The target is translation initiation factor IF-3 from Plasmodium, possibly a single domain of it.

Target sequence: MKQLKMKSENKTVKQLRITPRIGANDLLIKINSAKQFLIGRHRVKFILTLKGREYTNIENVKKIFNKISEELKPYGNSETMRHSGNVVSQLFNLKAKKKN

Starting minibinder: NEEEEEEEEERILMRLFVAYLLLDQLRQAGGDERIIRRFQRRVIRAYRHNPEELRALIREISEEVEKVIEEAREEEYYEEN

The predicted pose of the binder on its target:
């Protein structure tokens, strides 16, 4: 059943799962999806799960999150990274409207 | 027991990893380099001598990241007018 009375302003949060070993092309595909979600006024959360020896590859994880943040800067506001167990996530919220 | 020790070691390493990611985020957000270096020294000391402090350090670094992000967002808003 279609519910016409939506809660205001924000739609659901779209989740995009990545790994430290994600290839460059696959990362760009997910970044492009995030851009479209933000344009559609959905918040986006990137979720990265660390397994085994991936704790030793911090420089690659930094590069991944930095790339995501730089590409999404025009579309959304990054929030502080969060972690739970072996999962690191970063939420990108909608930008406020500009005043005129 | 050995399984519990491995789980504790992984937890400590994950906290160290998260602290370093947050410090990188703090630097990219424009955080004060003196504050970042002070946190770096505290993280290293905690890892070496008292790993339980890493939880508190993650919280402190997270709070600084949040502060810097909010200040940058407010500054950007004013400059656009």
């Amino acid at each position: 059943m279609k519910q016409l009375k939506m809660k205001s302003e924000n739609k659901t949060v779209k989740q995009l799962r990545i790994t430290p070993r994600i290839g460059a092309n696959d990362l760009l595909i997910k970044i492009n999806s995030a851009k479209q979600f933000l344009i559609g006024r959905h918040r986006v959360k990137f979720i990265l799960t660390l397994k085994g020896r991936e704790y030793t590859n911090i420089e690659n994880v930094k590069k991944i999150f930095n790339k995501i943040s730089e590409e999404l800067k025009p579309y959304g506001n990054s929030e502080t990274m969060r972690h739970s167990g072996n999962v690191v996530s970063q939420l990108f919220n909608l930008k406020a409207k500009k005043k005129n | 027991n050995e399984e519990e020790e491995e789980e504790e070691e992984e937890r400590i390493l994950m906290r160290l990893f998260v602290a370093y990611l947050l410090l990188d985020q703090l630097r990219q957000a424009g955080g004060d380099e003196r504050i970042i270096r002070r946190f770096q020294r505290r993280v290293i000391r905690a890892y070496r001598h008292n790993p339980e402090e890493l939880r508190a350090l993650i919280r402190e670094i997270s709070e600084e990241v949040e502060k810097v992000i909010e200040e940058a967002r407010e500054e950007e808003y004013y400059e656009e007018n």

All structures and binding changes here are a computer model's predictions, not measurements.

## Design 1

What happens with arginine in place of the binder's Asp24, tryptophan in place of Tyr77, glutamine in place of Glu80 and aspartate in place of Asn81? Asp24 rests against target Lys62 and hydrogen-bonds to target Asn66. The others make little or no contact.

Result: Predicted binding is much weaker, and the model cannot place the binder reliably. Arginine may be repelled by target Lys62, though no mutation is tested alone. The starting design remains the parent sequence.

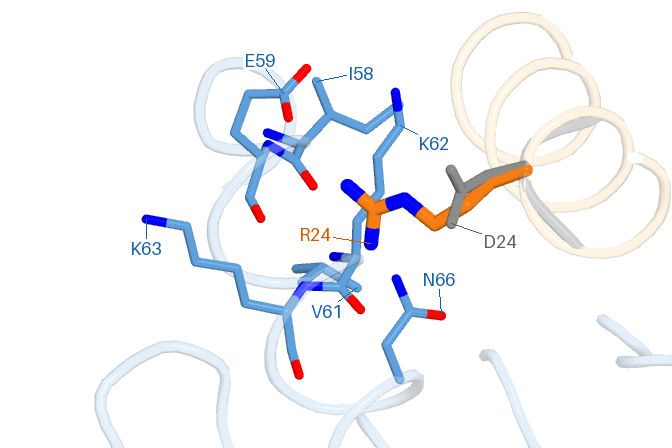
Arginine in place of Asp24, overlaid on the parent's pose near target Lys62 and Asn66, with the old side chain gray, the new one orange and target residues blue. Throughout, dashed lines are the polar contacts of just the one model drawn; the text follows the consensus of the predictions, so the two can differ.

## Design 2

How does tyrosine fare in place of the binder's Ser62, a helix 3 residue that grazes target Thr80?

Result: The design is predicted to bind worse. Tyrosine packs against target Thr80, and binder Glu66 gains a hydrogen bond to that residue. These added contacts do not explain the loss, though the ring may be too bulky here.

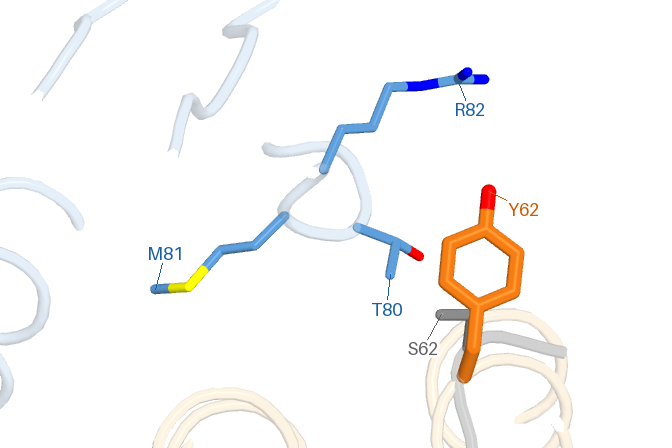
Tyrosine in place of Ser62, beside target Thr80, Met81 and Arg82.

## Design 3

What follows from arginine in place of the binder's Glu10, tyrosine in place of Phe17, lysine in place of Glu66 and glutamate in place of Tyr77? Phe17 sits against target Leu50, Tyr55, Ile58 and Val61, and Glu66 forms a salt bridge with target Arg82. Glu10 and Tyr77 only brush the target.

Result: Predicted affinity decreases. Tyr17 keeps the packing and adds hydrogen bonds to the target backbone, but Lys66 loses the salt bridge, and binder Ile58 leaves target His83. The charge reversal near target Arg82 is a plausible but unproven cause.

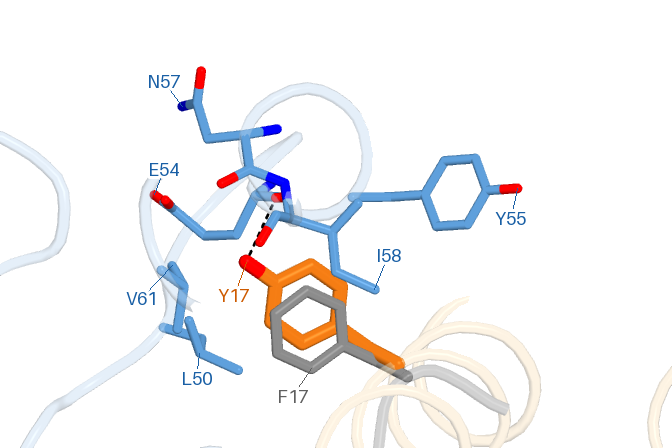
Tyrosine in place of Phe17, among target Leu50, Tyr55, Ile58 and Val61.

## Design 4

What about arginine in place of both Glu10 and Glu52, methionine in place of Arg73 and asparagine in place of Glu80? Of these binder residues, only Arg73 has a firm contact, with target Asn77.

Result: Predicted binding is about the same, and the parent sequence stays. Met73 keeps that contact and Asn80 reaches target Lys98, suggesting that these peripheral positions are tolerant.

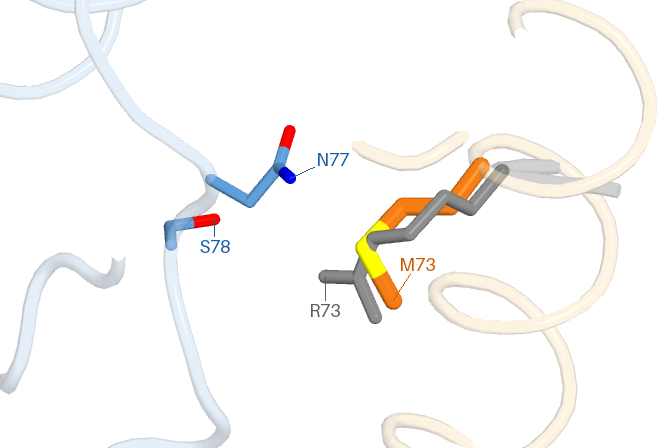
Methionine in place of Arg73, near target Asn77 and Ser78.

## Design 5

Binder Tyr20, in helix 1, leans on target Ile58. What does leucine do in its place?

Result: This design is expected to be a stronger binder and becomes the parent sequence. Leu20 still meets target Ile58, while neighboring binder Leu21 now also reaches target Phe65 and Met81. The smaller side chain may let the helix settle more snugly.

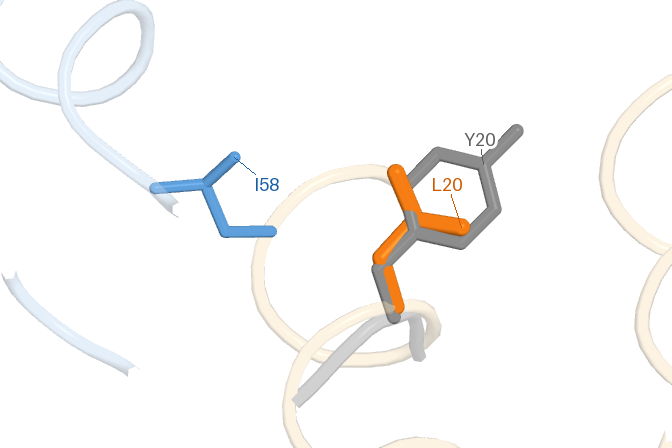
Leucine in place of Tyr20, beside target Ile58.

## Design 6

Binder Ser62 lies at the fringe of target Thr80 and Arg82. What is the effect of glutamine in its place?

Result: Predicted affinity hardly moves, so the mutation is not kept. Glutamine packs against target Thr80 and hydrogen-bonds to target Arg82 and the Met81 backbone. Those bonds may only repay the cost of shedding water.

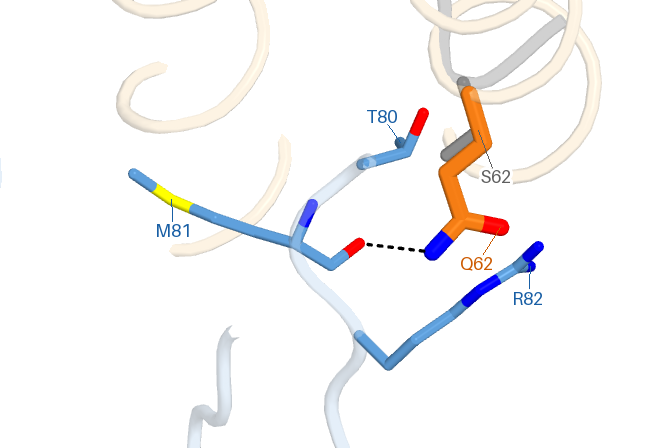
Glutamine in place of Ser62, with target Thr80, Met81 and Arg82.

## Design 7

How does the binder respond to tyrosine in place of Leu13, serine in place of Val18, leucine in place of Gln28 and threonine in place of Ile58? Leu13 touches target Tyr55, Gln28 touches target Asn66, and the other two meet target His83.

Result: There is a large predicted loss, with no dependable binding arrangement. Making both partners of target His83 smaller and more polar could be responsible, but the four effects cannot be separated.

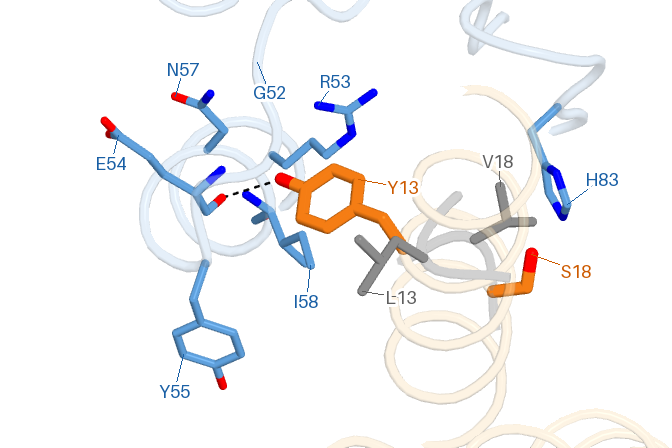
Tyrosine in place of Leu13 and serine in place of Val18, with target Tyr55 and His83.

## Design 8

What comes of arginine in place of the binder's Leu13, glutamate in place of Gln40, glutamine in place of Ser62 and asparagine in place of Glu80? Leu13 lies against target Tyr55, Ser62 skims target Thr80 and Arg82, and the others have no lasting contact.

Result: The design is predicted to bind better, and all four mutations enter the parent sequence. Arg13 both packs against and hydrogen-bonds to target Tyr55. Gln62 repeats its bonds from design 6, while Glu40 and Asn80 stay clear of the target. Since Gln62 alone is neutral, Arg13 is a likely contributor, though it is not isolated.

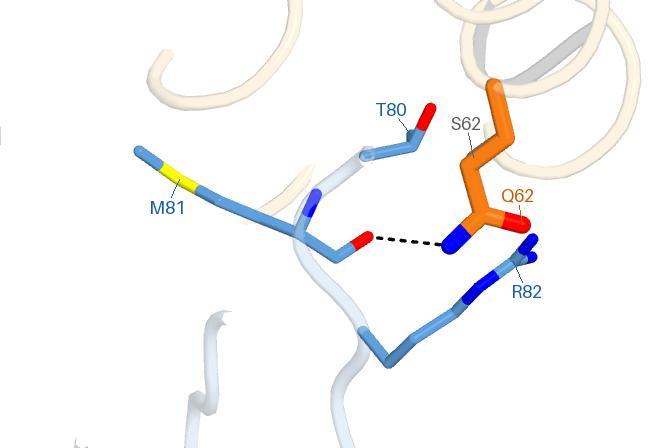
Glutamine in place of Ser62, alongside target Thr80, Met81 and Arg82.

## Design 9

Binder Gln28 rests on target Asn66. What does threonine do in its place?

Result: Predicted binding is essentially unchanged, and Gln28 stays. Threonine hydrogen-bonds to target Asn66, and binder Glu76 gains a salt bridge with target Lys95. Both may be too exposed to add much.

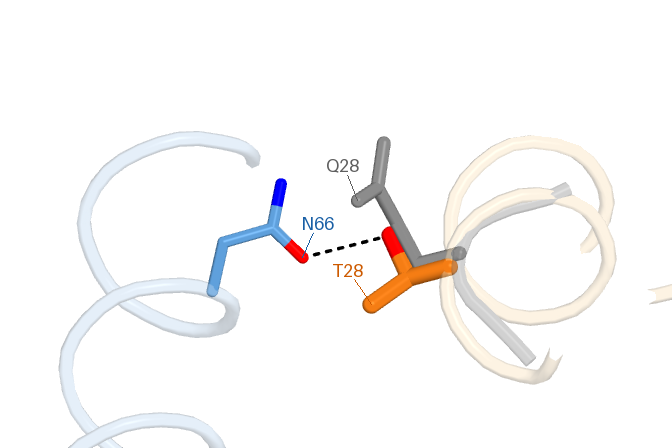
Threonine in place of Gln28, next to target Asn66.

## Design 10

What happens with serine in place of binder Met14, which packs against target Leu50, Gly85 and Asn86?

Result: The design is expected to be a weaker binder. Serine touches only target Tyr55 and is probably too short and polar to cover the loop residues that methionine reaches.

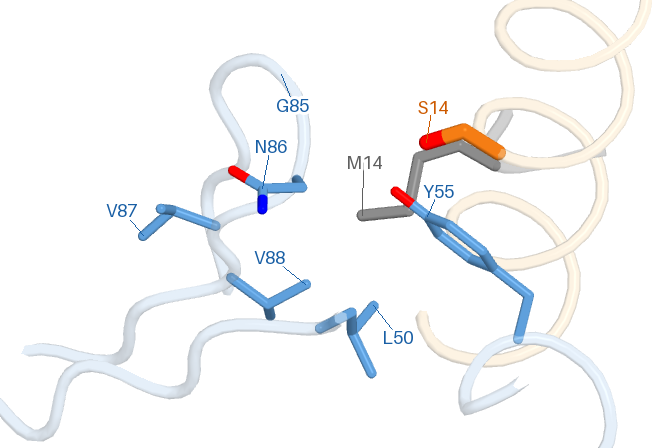
Serine in place of Met14, near target Leu50, Tyr55, Gly85 and Asn86.

## Design 11

Binder Phe17 spans target Leu50, Tyr55, Ile58 and Val61. How does proline fare in its place?

Result: Predicted affinity decreases sharply. Of those partners, proline keeps only Leu50 and Ile58. It covers less hydrophobic surface and, lacking a backbone NH, may also distort helix 1.

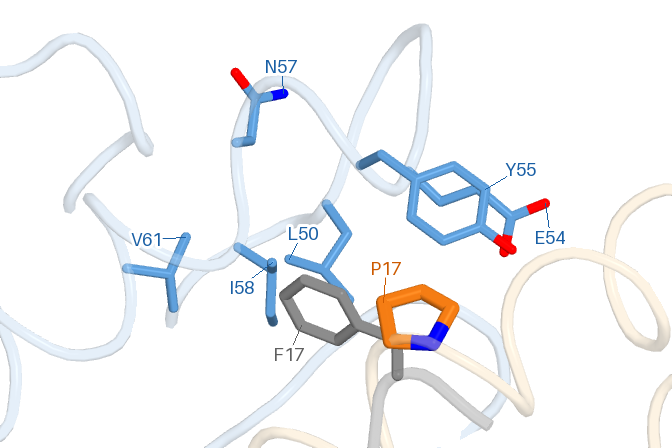
Proline in place of Phe17, among target Leu50, Tyr55, Ile58 and Val61.

## Design 12

What does alanine do in place of binder Leu21, which nestles among target Val61, Lys62, Phe65, Met81 and Val88?

Result: The design is predicted to bind far worse, and its position on the target becomes uncertain. A lone methyl group probably leaves this largely hydrophobic pocket unfilled.

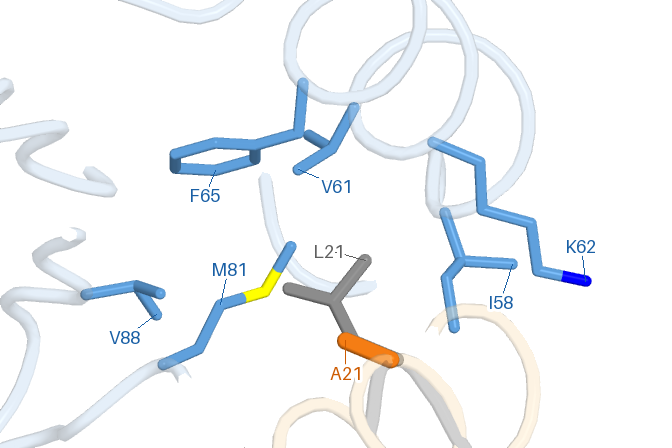
Alanine in place of Leu21, overlaid on the parent's pose near target Val61, Phe65, Met81 and Val88.

## Design 13

Binder Gln25 packs against target Thr80 and Met81 and hydrogen-bonds to the backbone of target Glu79 and Met81. What follows with methionine in its place?

Result: Predicted binding is far weaker, and no trustworthy complex emerges. Methionine is similar in size but has no amide, so the backbone hydrogen bonds are probably what matters.

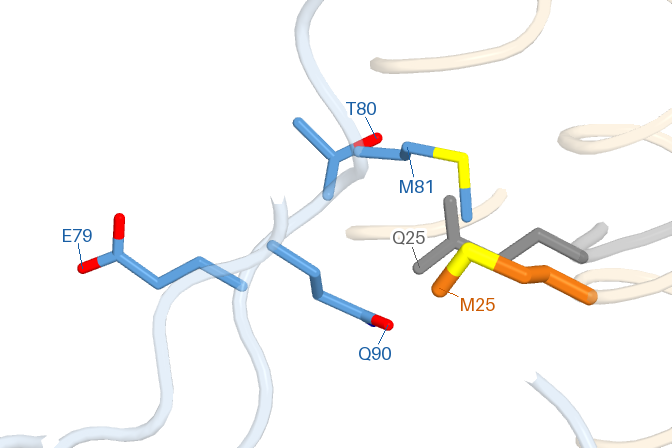
Methionine in place of Gln25, near target Glu79, Thr80 and Met81.

## Design 14

What about asparagine in place of binder Gln28, the residue lying against target Asn66?

Result: Predicted affinity holds steady, and the parent sequence is retained. Like threonine, asparagine hydrogen-bonds to target Asn66, so several polar side chains appear to serve equally well.

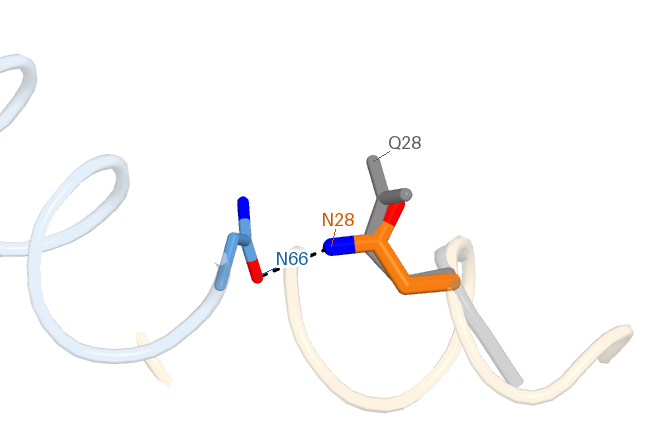
Asparagine in place of Gln28, next to target Asn66.

## Design 15

Binder Arg13 packs against target Tyr55 and hydrogen-bonds to it. What is the effect of glutamate in its place?

Result: The mutation brings a large predicted loss. Glutamate keeps the packing but not the hydrogen bond, perhaps because it is shorter and cannot donate one. The negative charge may also be unfavorable, though the contacts do not show why.

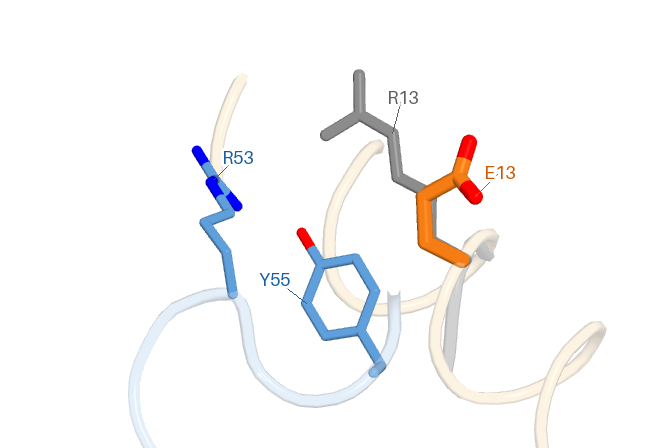
Glutamate in place of Arg13, with target Arg53 and Tyr55.

## Design 16

How does alanine fare in place of binder Leu22, whose only partner is target Met81?

Result: This is expected to be a much weaker binder. Alanine makes no lasting contact, which suggests that covering target Met81 matters even for a residue with a single partner.

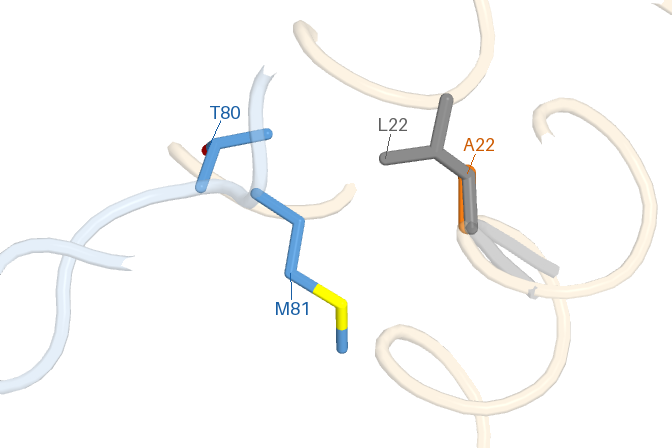
Alanine in place of Leu22, near target Thr80 and Met81.

## Design 17

Binder Gln62 packs against target Thr80 and Arg82 and hydrogen-bonds to Arg82 and the Met81 backbone. What happens with tyrosine in its place?

Result: Predicted binding is much weaker. Tyrosine touches only target Thr80, and the hydrogen bonds disappear. Because it also trails serine in design 2, poor fit of the ring probably plays a part.

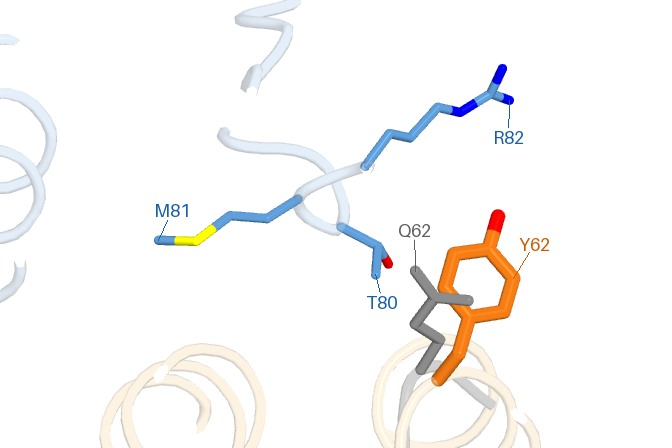
Tyrosine in place of Gln62, beside target Thr80, Met81 and Arg82.

## Design 18

What does leucine do in place of binder Ile69, a helix 3 residue in faint contact with target Ser78, Glu79 and Thr80?

Result: Predicted affinity increases, making this the parent sequence. Leu69 packs against target Glu79, binder Glu66 adds a backbone hydrogen bond with target Thr80, and binder Glu76 pairs with target Lys95. Leucine branches farther from the backbone, which may seat helix 3 better against this loop.

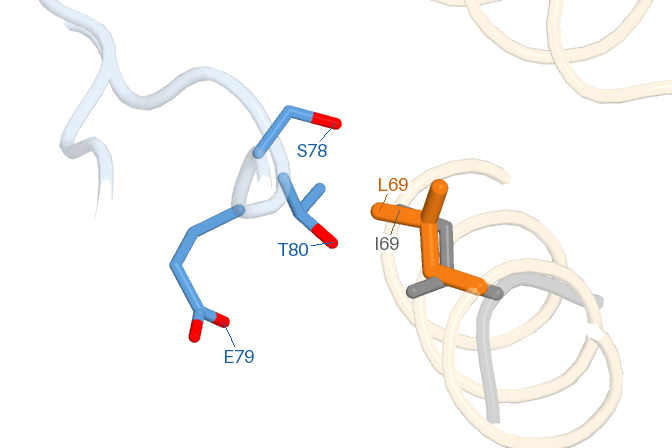
Leucine in place of Ile69, along target Ser78, Glu79 and Thr80.

## Design 19

What follows from methionine in place of the binder's Val18, alanine in place of both Leu22 and Glu66, and histidine in place of Asn80? Val18 meets target His83, Leu22 covers target Met81, Glu66 engages target Thr80 and Arg82, and Asn80 grazes target Lys98.

Result: The design is predicted to bind much worse. Met18 additionally reaches target Val88, but Ala22 loses its contact, and the salt bridges to target Arg82 and Lys95 vanish. Design 16 suggests that Ala22 alone could account for much of the loss.

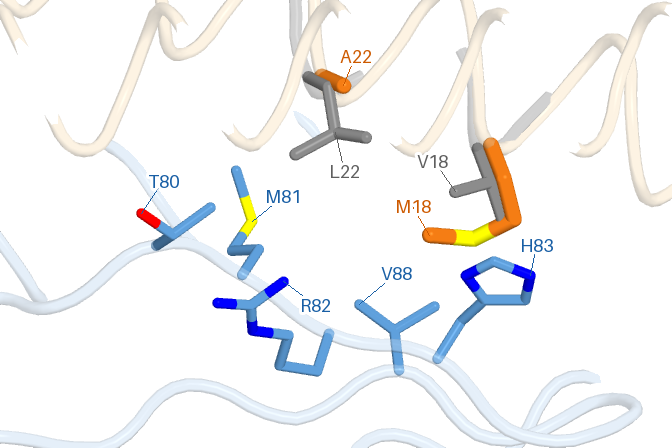
Methionine in place of Val18 and alanine in place of Leu22, near target Met81, His83 and Val88.

## What the predictions favor

Design 18 is the best overall and is predicted to bind far better than the starting design. It carries the mutations to Arg13, Leu20, Glu40, Gln62, Leu69 and Asn80.

Final sequence: NEEEEEEEEERIRMRLFVALLLLDQLRQAGGDERIIRRFERRVIRAYRHNPEELRALIREIQEEVEKVLEEAREEEYYENN

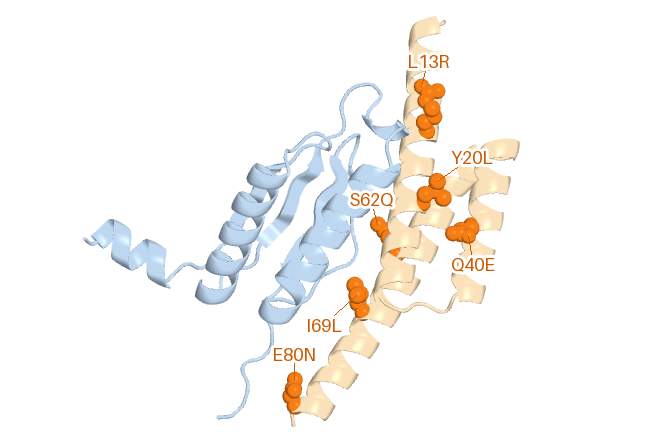
The final complex, with the target pale blue, the binder pale orange and side chains that differ from the start as orange spheres.

The predictions favor sizable hydrophobic side chains along binder helix 1. Met14 and Phe17 cover the patch around target Leu50, Leu21 fills the pocket by target Val61 and Phe65, and Leu22 covers target Met81. Leucine is also preferred to tyrosine at binder position 20 and to isoleucine at 69.

Among the binder's polar residues, the predictions favor Gln25 bonded to the target backbone and Arg13 against target Tyr55. Glu66 facing target Arg82 appears worth keeping, though it is never changed alone. Binder position 28 accepts glutamine, asparagine or threonine, and position 62 accepts serine or glutamine.

The changes to avoid in the binder are shrinking residues 14, 21 or 22, removing the amide at 25, and placing proline at 17, glutamate at 13 or tyrosine at 62.